# Shaping a minibinder against a TfoX/Sxy family protein

The target is a TfoX/Sxy family protein from Microbulbifer, possibly a single domain of it.

Target sequence: MSSEEELLSRVRKAFSQVPNVTERRMFGSMGFLVNGNLCIGCRPERIMCRIDPELHDKAIAQNGCRTVVMRGHEYRGWVYVDADSVRTQHSLKRWIDQALSYVESLPPKER

Starting binder, a helical protein of 90 residues: SEALREVKAVLREMLRKVARMPPEERALKMRLIGEVRVAVLRAKGEPDPEEKVEEALDYLDMALDNRPEMREPAARLRRAARRYVREILQ

The two are predicted to dock like this:
């Protein structure tokens, strides 16, 4: 079983009881959108999490967590978390729940 | 087409709004608006125009995330761009 399959399956499991979730490919990843807002992006080697920007510095102080950079621009409030840092379902769910807490507070978007 | 005219009109509206933002925000947002325009204009020549247009829209949405006033025009842009892609795929 590939690393991609394992991590993606684990992310799907973490979202199984979350209402209004859709999956769509985004940024070369499988995106998990909550009420139309991107919450988690998943690749075999890492997840991308949308979190409260006020908690960004605290998040990136943690091992295996770093600021998302796309096209040379750093995105405060968006972090990559290495797959090696979320090897247990508990550790993965901790990151996903932090992202959900923020994203569920956002106005819904059209899909 | 009507959908393409709407895409262009919404992009112009969005550029006007971005022009009023602080200078440090403008370059990225203007670049990504331009990338949507290019993706839409090149759509007829693309093997997978839906993928290219959606990708450009996703990058733009992420860059506009800090500006709630941009949510409504971004939604109109995506609807119009999707309509145009459906037209060229028929």

The target's site combines strand residues R24, M26, R50 and W78 with loop residues including F27, M70, R71, H73, Y75 and K109 to R111. Every structure and outcome here is predicted by computation, and real binding may differ.

Each mutant is built on and compared with the reference, the best design so far. Both chains have an R71 at the start, so watch which is meant.

## 1. D65→E

Binder D65, in helix 3, forms salt bridges with target R50 and K109. Is lengthening it beneficial, detrimental or neutral?

Neutral, by prediction. Glutamate pairs with and rests against R50 but loses K109, so extra reach seems to offer nothing. The reference stays.

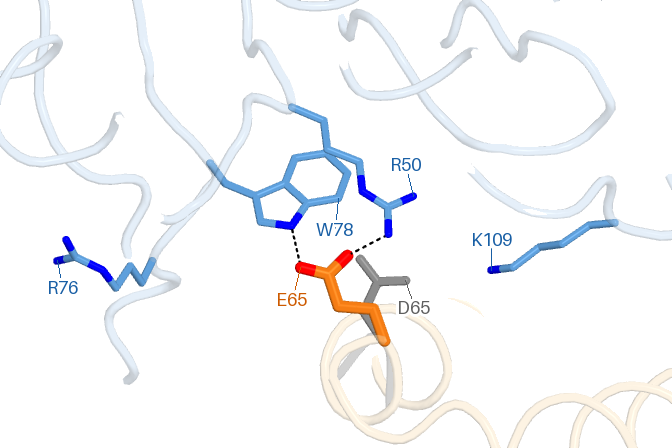
D65→E near target R50, W78 and K109, with the old side chain gray, the new one orange and target residues blue. In every panel, a dashed line is a polar contact in that particular model; the description keeps to bonds found in a majority of the models.

## 2. R71→L

Binder R71, in helix 4, lies against target P107 and K109, near the positive charges of R50 and K109. Would leucine make the binder better?

Probably not; it looks far worse. Leucine keeps only P107, and binder R82 loses its hydrogen bond to target R111's backbone. A hydrophobic side chain may suit this charged neighborhood poorly, though the contacts hardly explain so large a drop.

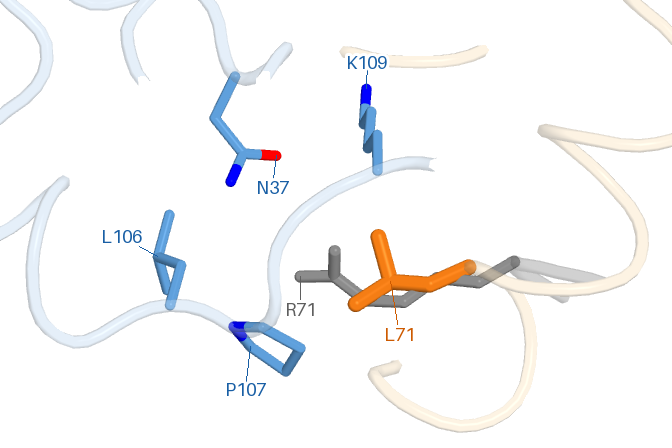
R71→L beside target P107 and K109.

## 3. L28→W

Binder L28, in helix 2, rests on target H73. Is tryptophan likely to make the binder stickier?

No, predicted binding is unchanged. The ring reaches both H73 and Y75, but covering more surface is apparently not enough. Leucine stays.

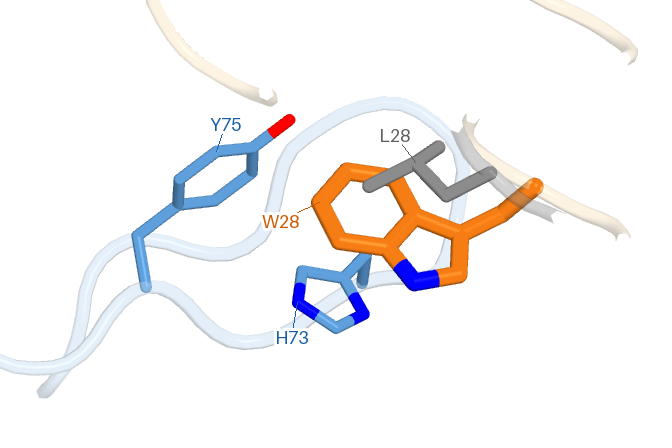
L28→W beside target H73 and Y75.

## 4. E35→W

Binder E35, in helix 2, forms a salt bridge with target R71. What should we expect from tryptophan?

Binding is likely impaired relative to the reference. The ring lies against the arginine, which probably cannot repay the lost charge pairing.

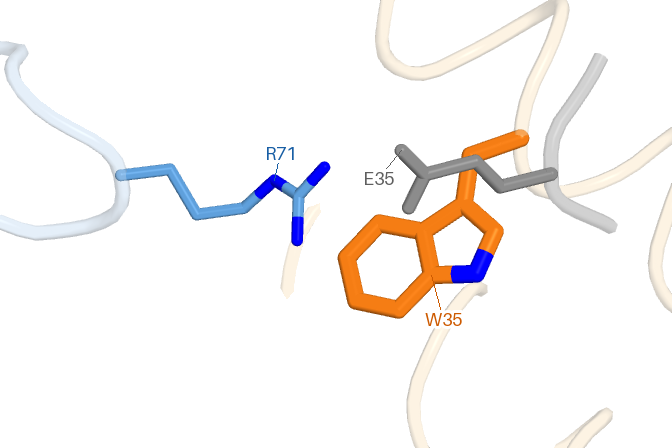
E35→W beside target R71.

## 5. A63→I

Binder A63, in helix 3, only grazes target Y75. Tighter or looser binding with isoleucine?

Neither, the prediction says. Isoleucine meets H73 and Y75, yet added bulk beside these rings again brings no gain. Alanine stays.

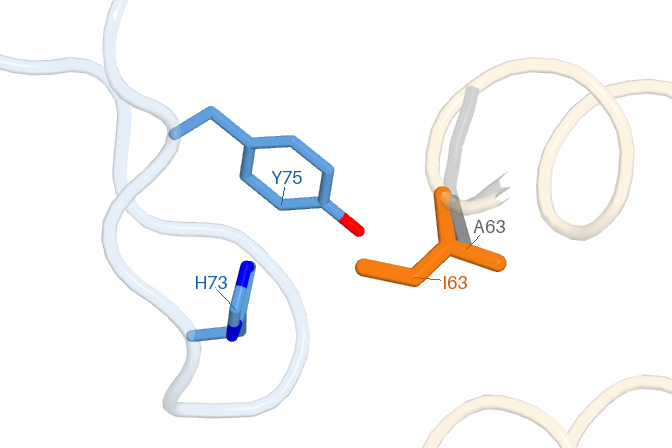
A63→I beside target H73 and Y75.

## 6. R31→M + R78→K

Binder R31, in helix 2, hydrogen-bonds to target R71's backbone, while binder R78, in helix 4, sits near the similarly charged target R24. Do these swaps help, hurt or do neither?

They are predicted to hurt. M31 makes no lasting contact, while K78 bonds to target E110's backbone but approaches positive R111. Losing R31's hydrogen bond may matter, though neither swap is tested alone.

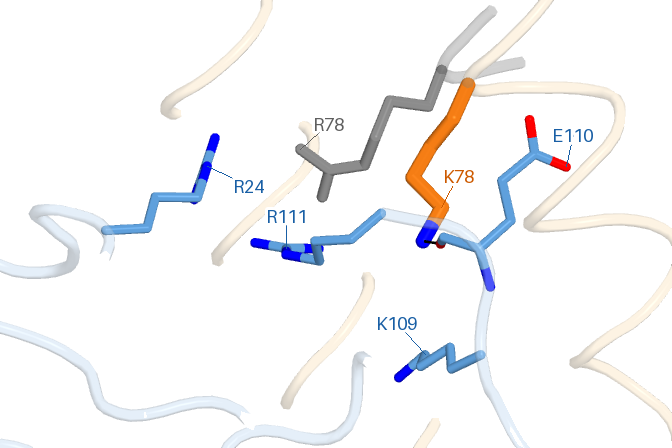
R78→K near target R24, E110 and R111.

## 7. E35→D + R71→K

Binder E35 pairs with target R71, and binder R71 leans on target P107 and K109. Would shorter side chains of the same charges improve the binder?

Probably not; it looks far worse. No reliable bound arrangement emerges, so contacts cannot explain the drop or assign it to either swap. Preserving charge does not guarantee preserving an interface.

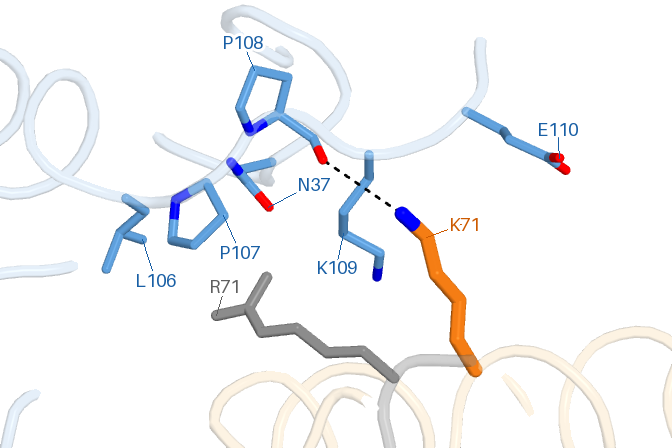
R71→K near target P107 and K109.

## 8. L28→H

Binder L28 still touches target H73. Is histidine likely to make the binder stickier?

Yes, it is predicted to be stickier. Histidine keeps the H73 contact and hydrogen-bonds to Y75. A compact ring may fit here better than leucine or bulky tryptophan. This mutant becomes the reference.

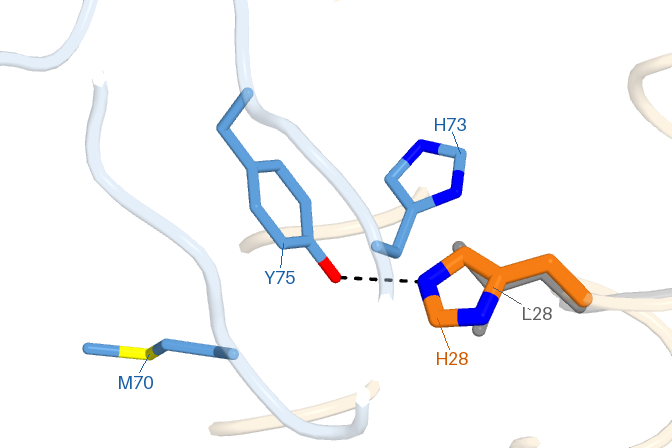
L28→H near target M70, H73 and Y75.

## 9. L32→E + R71→N

Binder L32, in helix 2, brushes target R71 and Y75. Binder R71 now bonds to target P107's backbone and presses against positive K109. How should this pair fare?

Binding is likely improved relative to the reference. E32 takes over from binder E35 as the salt-bridge partner of target R71, while N71 has no persistent contact. A better-placed acid could help, as could removing a positive charge while staying polar, but their shares cannot be separated. Both swaps enter the new reference.

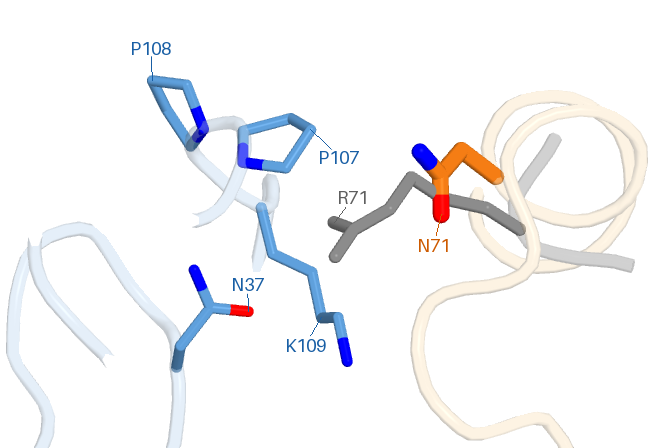
R71→N near target N37, P107 and K109.

## 10. D58→G

Binder D58, in helix 3, pairs with target R24 and R111 and lies against M26 and F27. Tighter or looser with glycine?

Much looser, by prediction. Both salt bridges vanish, and M26 and F27 are scarcely touched. Glycine may also destabilize the helix.

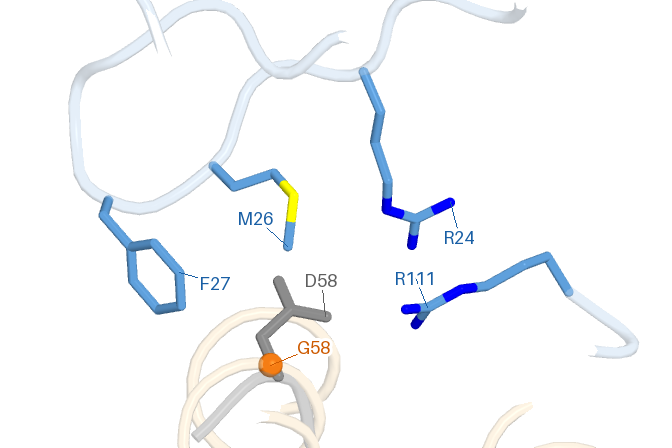
D58→G among target R24, M26, F27 and R111.

## 11. E32→W

Binder E32 holds the salt bridge to target R71. Is tryptophan beneficial, detrimental or neutral?

It is predicted to be neutral. The ring settles against the arginine, and that contact, with shifts elsewhere, may offset the lost pairing. Glutamate stays.

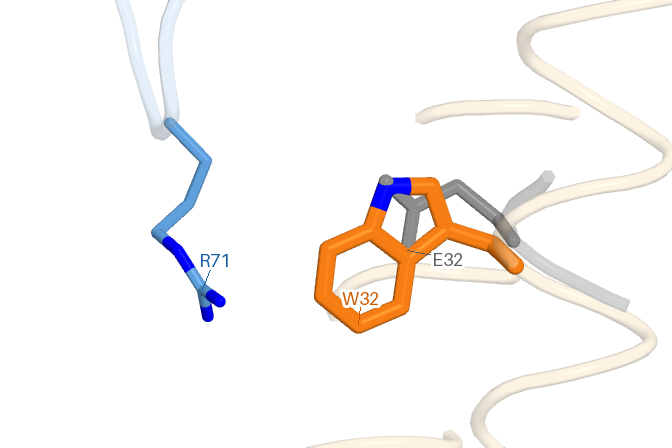
E32→W beside target R71.

## 12. H28→F

Binder H28 touches and hydrogen-bonds to target H73 and Y75. Would phenylalanine make a better binder?

Probably not; it looks unchanged. Phenylalanine contacts both rings without hydrogen bonds, suggesting that a single ring's shape matters more than its polarity. Histidine stays.

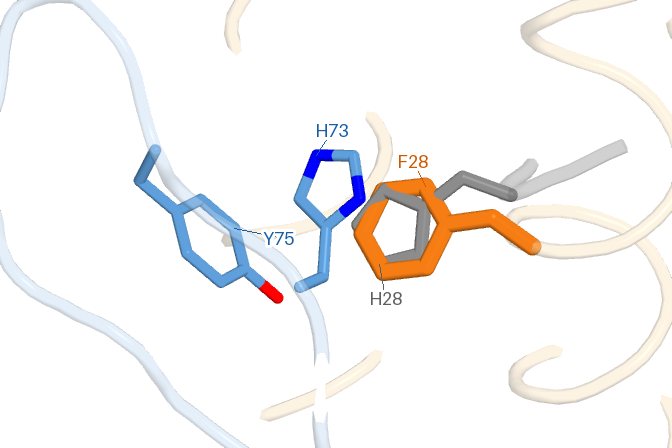
H28→F beside target H73 and Y75.

## 13. N66→W

Binder N66, in a loop, hydrogen-bonds to target N37 and R50. Is tryptophan likely to make the binder stickier?

No, likely less sticky. It lies against target P53 and Y102 instead, and binder H28 loses its packing with target Y75. Other mutants shed N66's bonds harmlessly, so bulk disturbing the fit is a plausible cause.

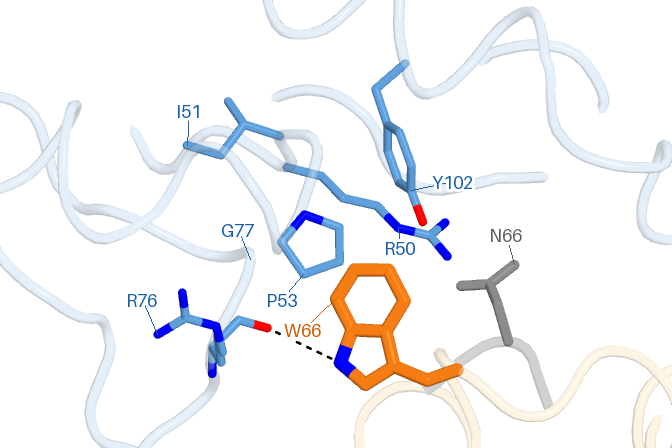
N66→W near target R50, P53 and Y102, with the old binder overlaid on the new pose.

## 14. D58→F

Binder D58 joins target R24 and R111 by charge, beside M26 and F27. What should we expect from an aromatic ring?

Likely weaker binding than the reference. F58 contacts target M26, F27, M48 and M70, but the salt bridges go, and binder Y59 and M62 lose F27. The ring seems to displace useful packing while giving up the charge.

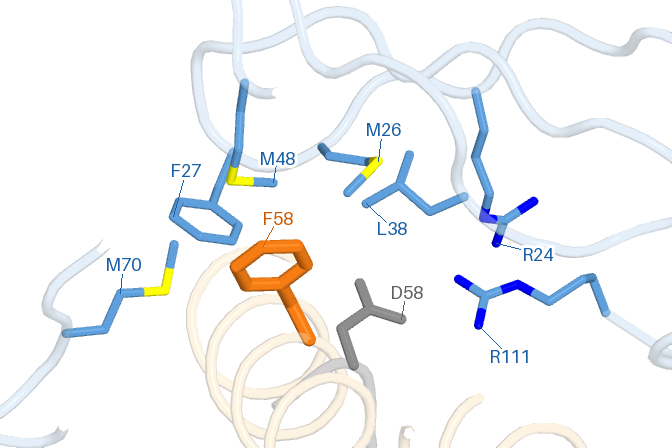
D58→F among target R24, M26, F27, M48 and M70.

## 15. E35→F

Binder E35 now only skims target R71. Tighter or looser with phenylalanine?

Neither, really, in the prediction. The ring rests on the arginine. Unlike in mutant 4, E32 now supplies the salt bridge, which probably makes E35 easier to replace. The reference stays.

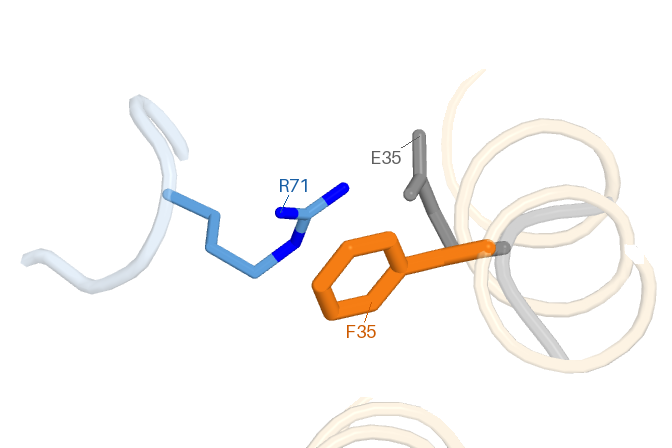
E35→F beside target R71.

## 16. E32→L + N66→K

Binder E32 pairs with target R71, and binder N66 bonds to target N37 and R50. Is this combination helpful, harmful or neutral?

Very harmful, by prediction. L32 hardly reaches target Y75, and binder E35 resumes pairing with target R71. K66 meets target P53 and the backbone of R76. A longer, positive residue may suit this basic surface badly, but either swap could contribute.

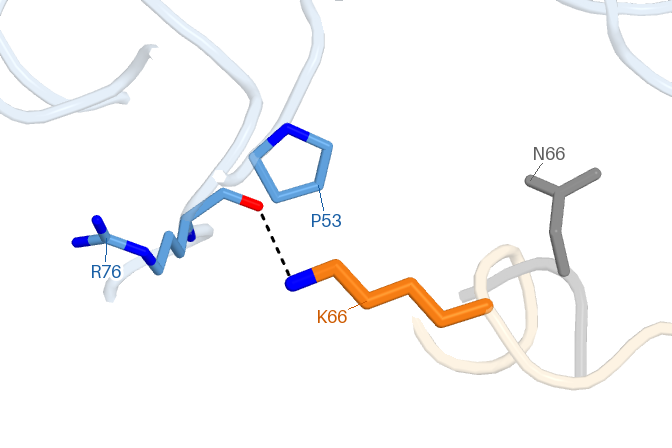
N66→K near target P53 and R76, with the old binder overlaid on the new pose.

## 17. D58→R

Binder D58 pairs with target R24 and R111 and touches M26 and F27. Would reversing its charge improve the binder?

Probably not; it looks worse. Arginine keeps the M26 and F27 contacts but loses both salt bridges, and binder E54 also releases target R24. With glycine and phenylalanine, this points to a need for negative charge here.

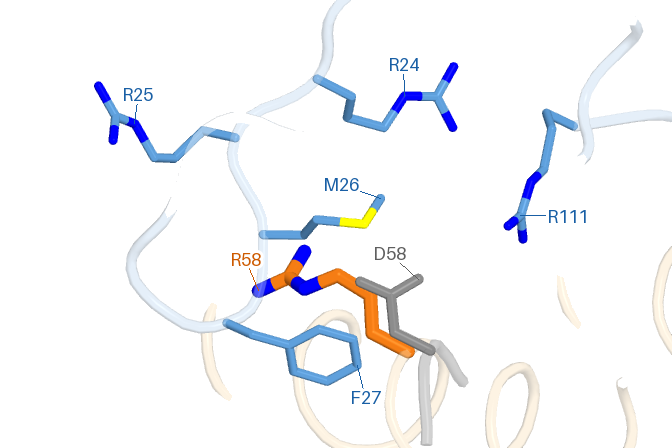
D58→R among target R24, M26, F27 and R111.

## 18. D65→S

Binder D65 forms a salt bridge with target R50. Is serine likely to make the binder stickier?

Yes, likely stickier. S65 makes a backbone hydrogen bond with R50, and both nestles against and hydrogen-bonds to target W78. Aspartate makes similar bonds in some unimproved mutants, so serine's smaller size may be what helps. This mutant becomes the reference.

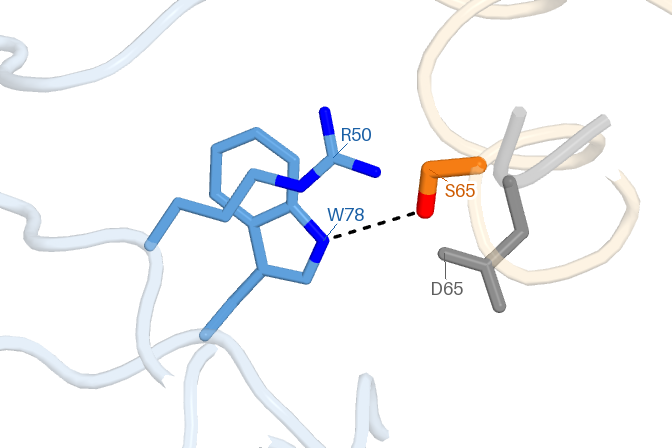
D65→S beside target R50 and W78.

## What this target wants

The best design carries L28→H + L32→E + D65→S + R71→N. It is predicted to bind far better than the start, with a confidently modelled interface.

Final sequence: SEALREVKAVLREMLRKVARMPPEERAHKMREIGEVRVAVLRAKGEPDPEEKVEEALDYLDMALSNRPEMNEPAARLRRAARRYVREILQ

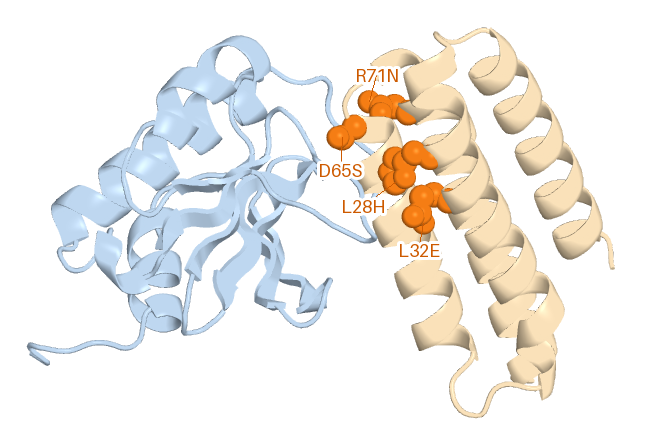
The final complex, with the target pale blue, the binder pale orange and side chains changed from the start as orange spheres.

The predictions favor hydrophobic packing surrounded by acids. Binder Y59 and M62, never swapped, cover target F27 and M70, with M62 also reaching Y75 and W78. Binder D58 has the clearest requirement, an acid facing target R24, which binder E54 also engages. Binder E32 and D61 pair with target R71 and K109, respectively, although tryptophan serves comparably at 32. Binder R79 pairs with target E110.

Elsewhere, the predictions favor a single ring at binder position 28 beside target H73 and Y75, and a small polar residue at 65 beside target W78. Asparagine suits binder position 71, though it is tested only together with E32.

They argue against removing the acid at binder position 58, placing leucine at 71, enlarging 66, or replacing E35 while it alone pairs with target R71. Extra bulk by itself brings no predicted gain.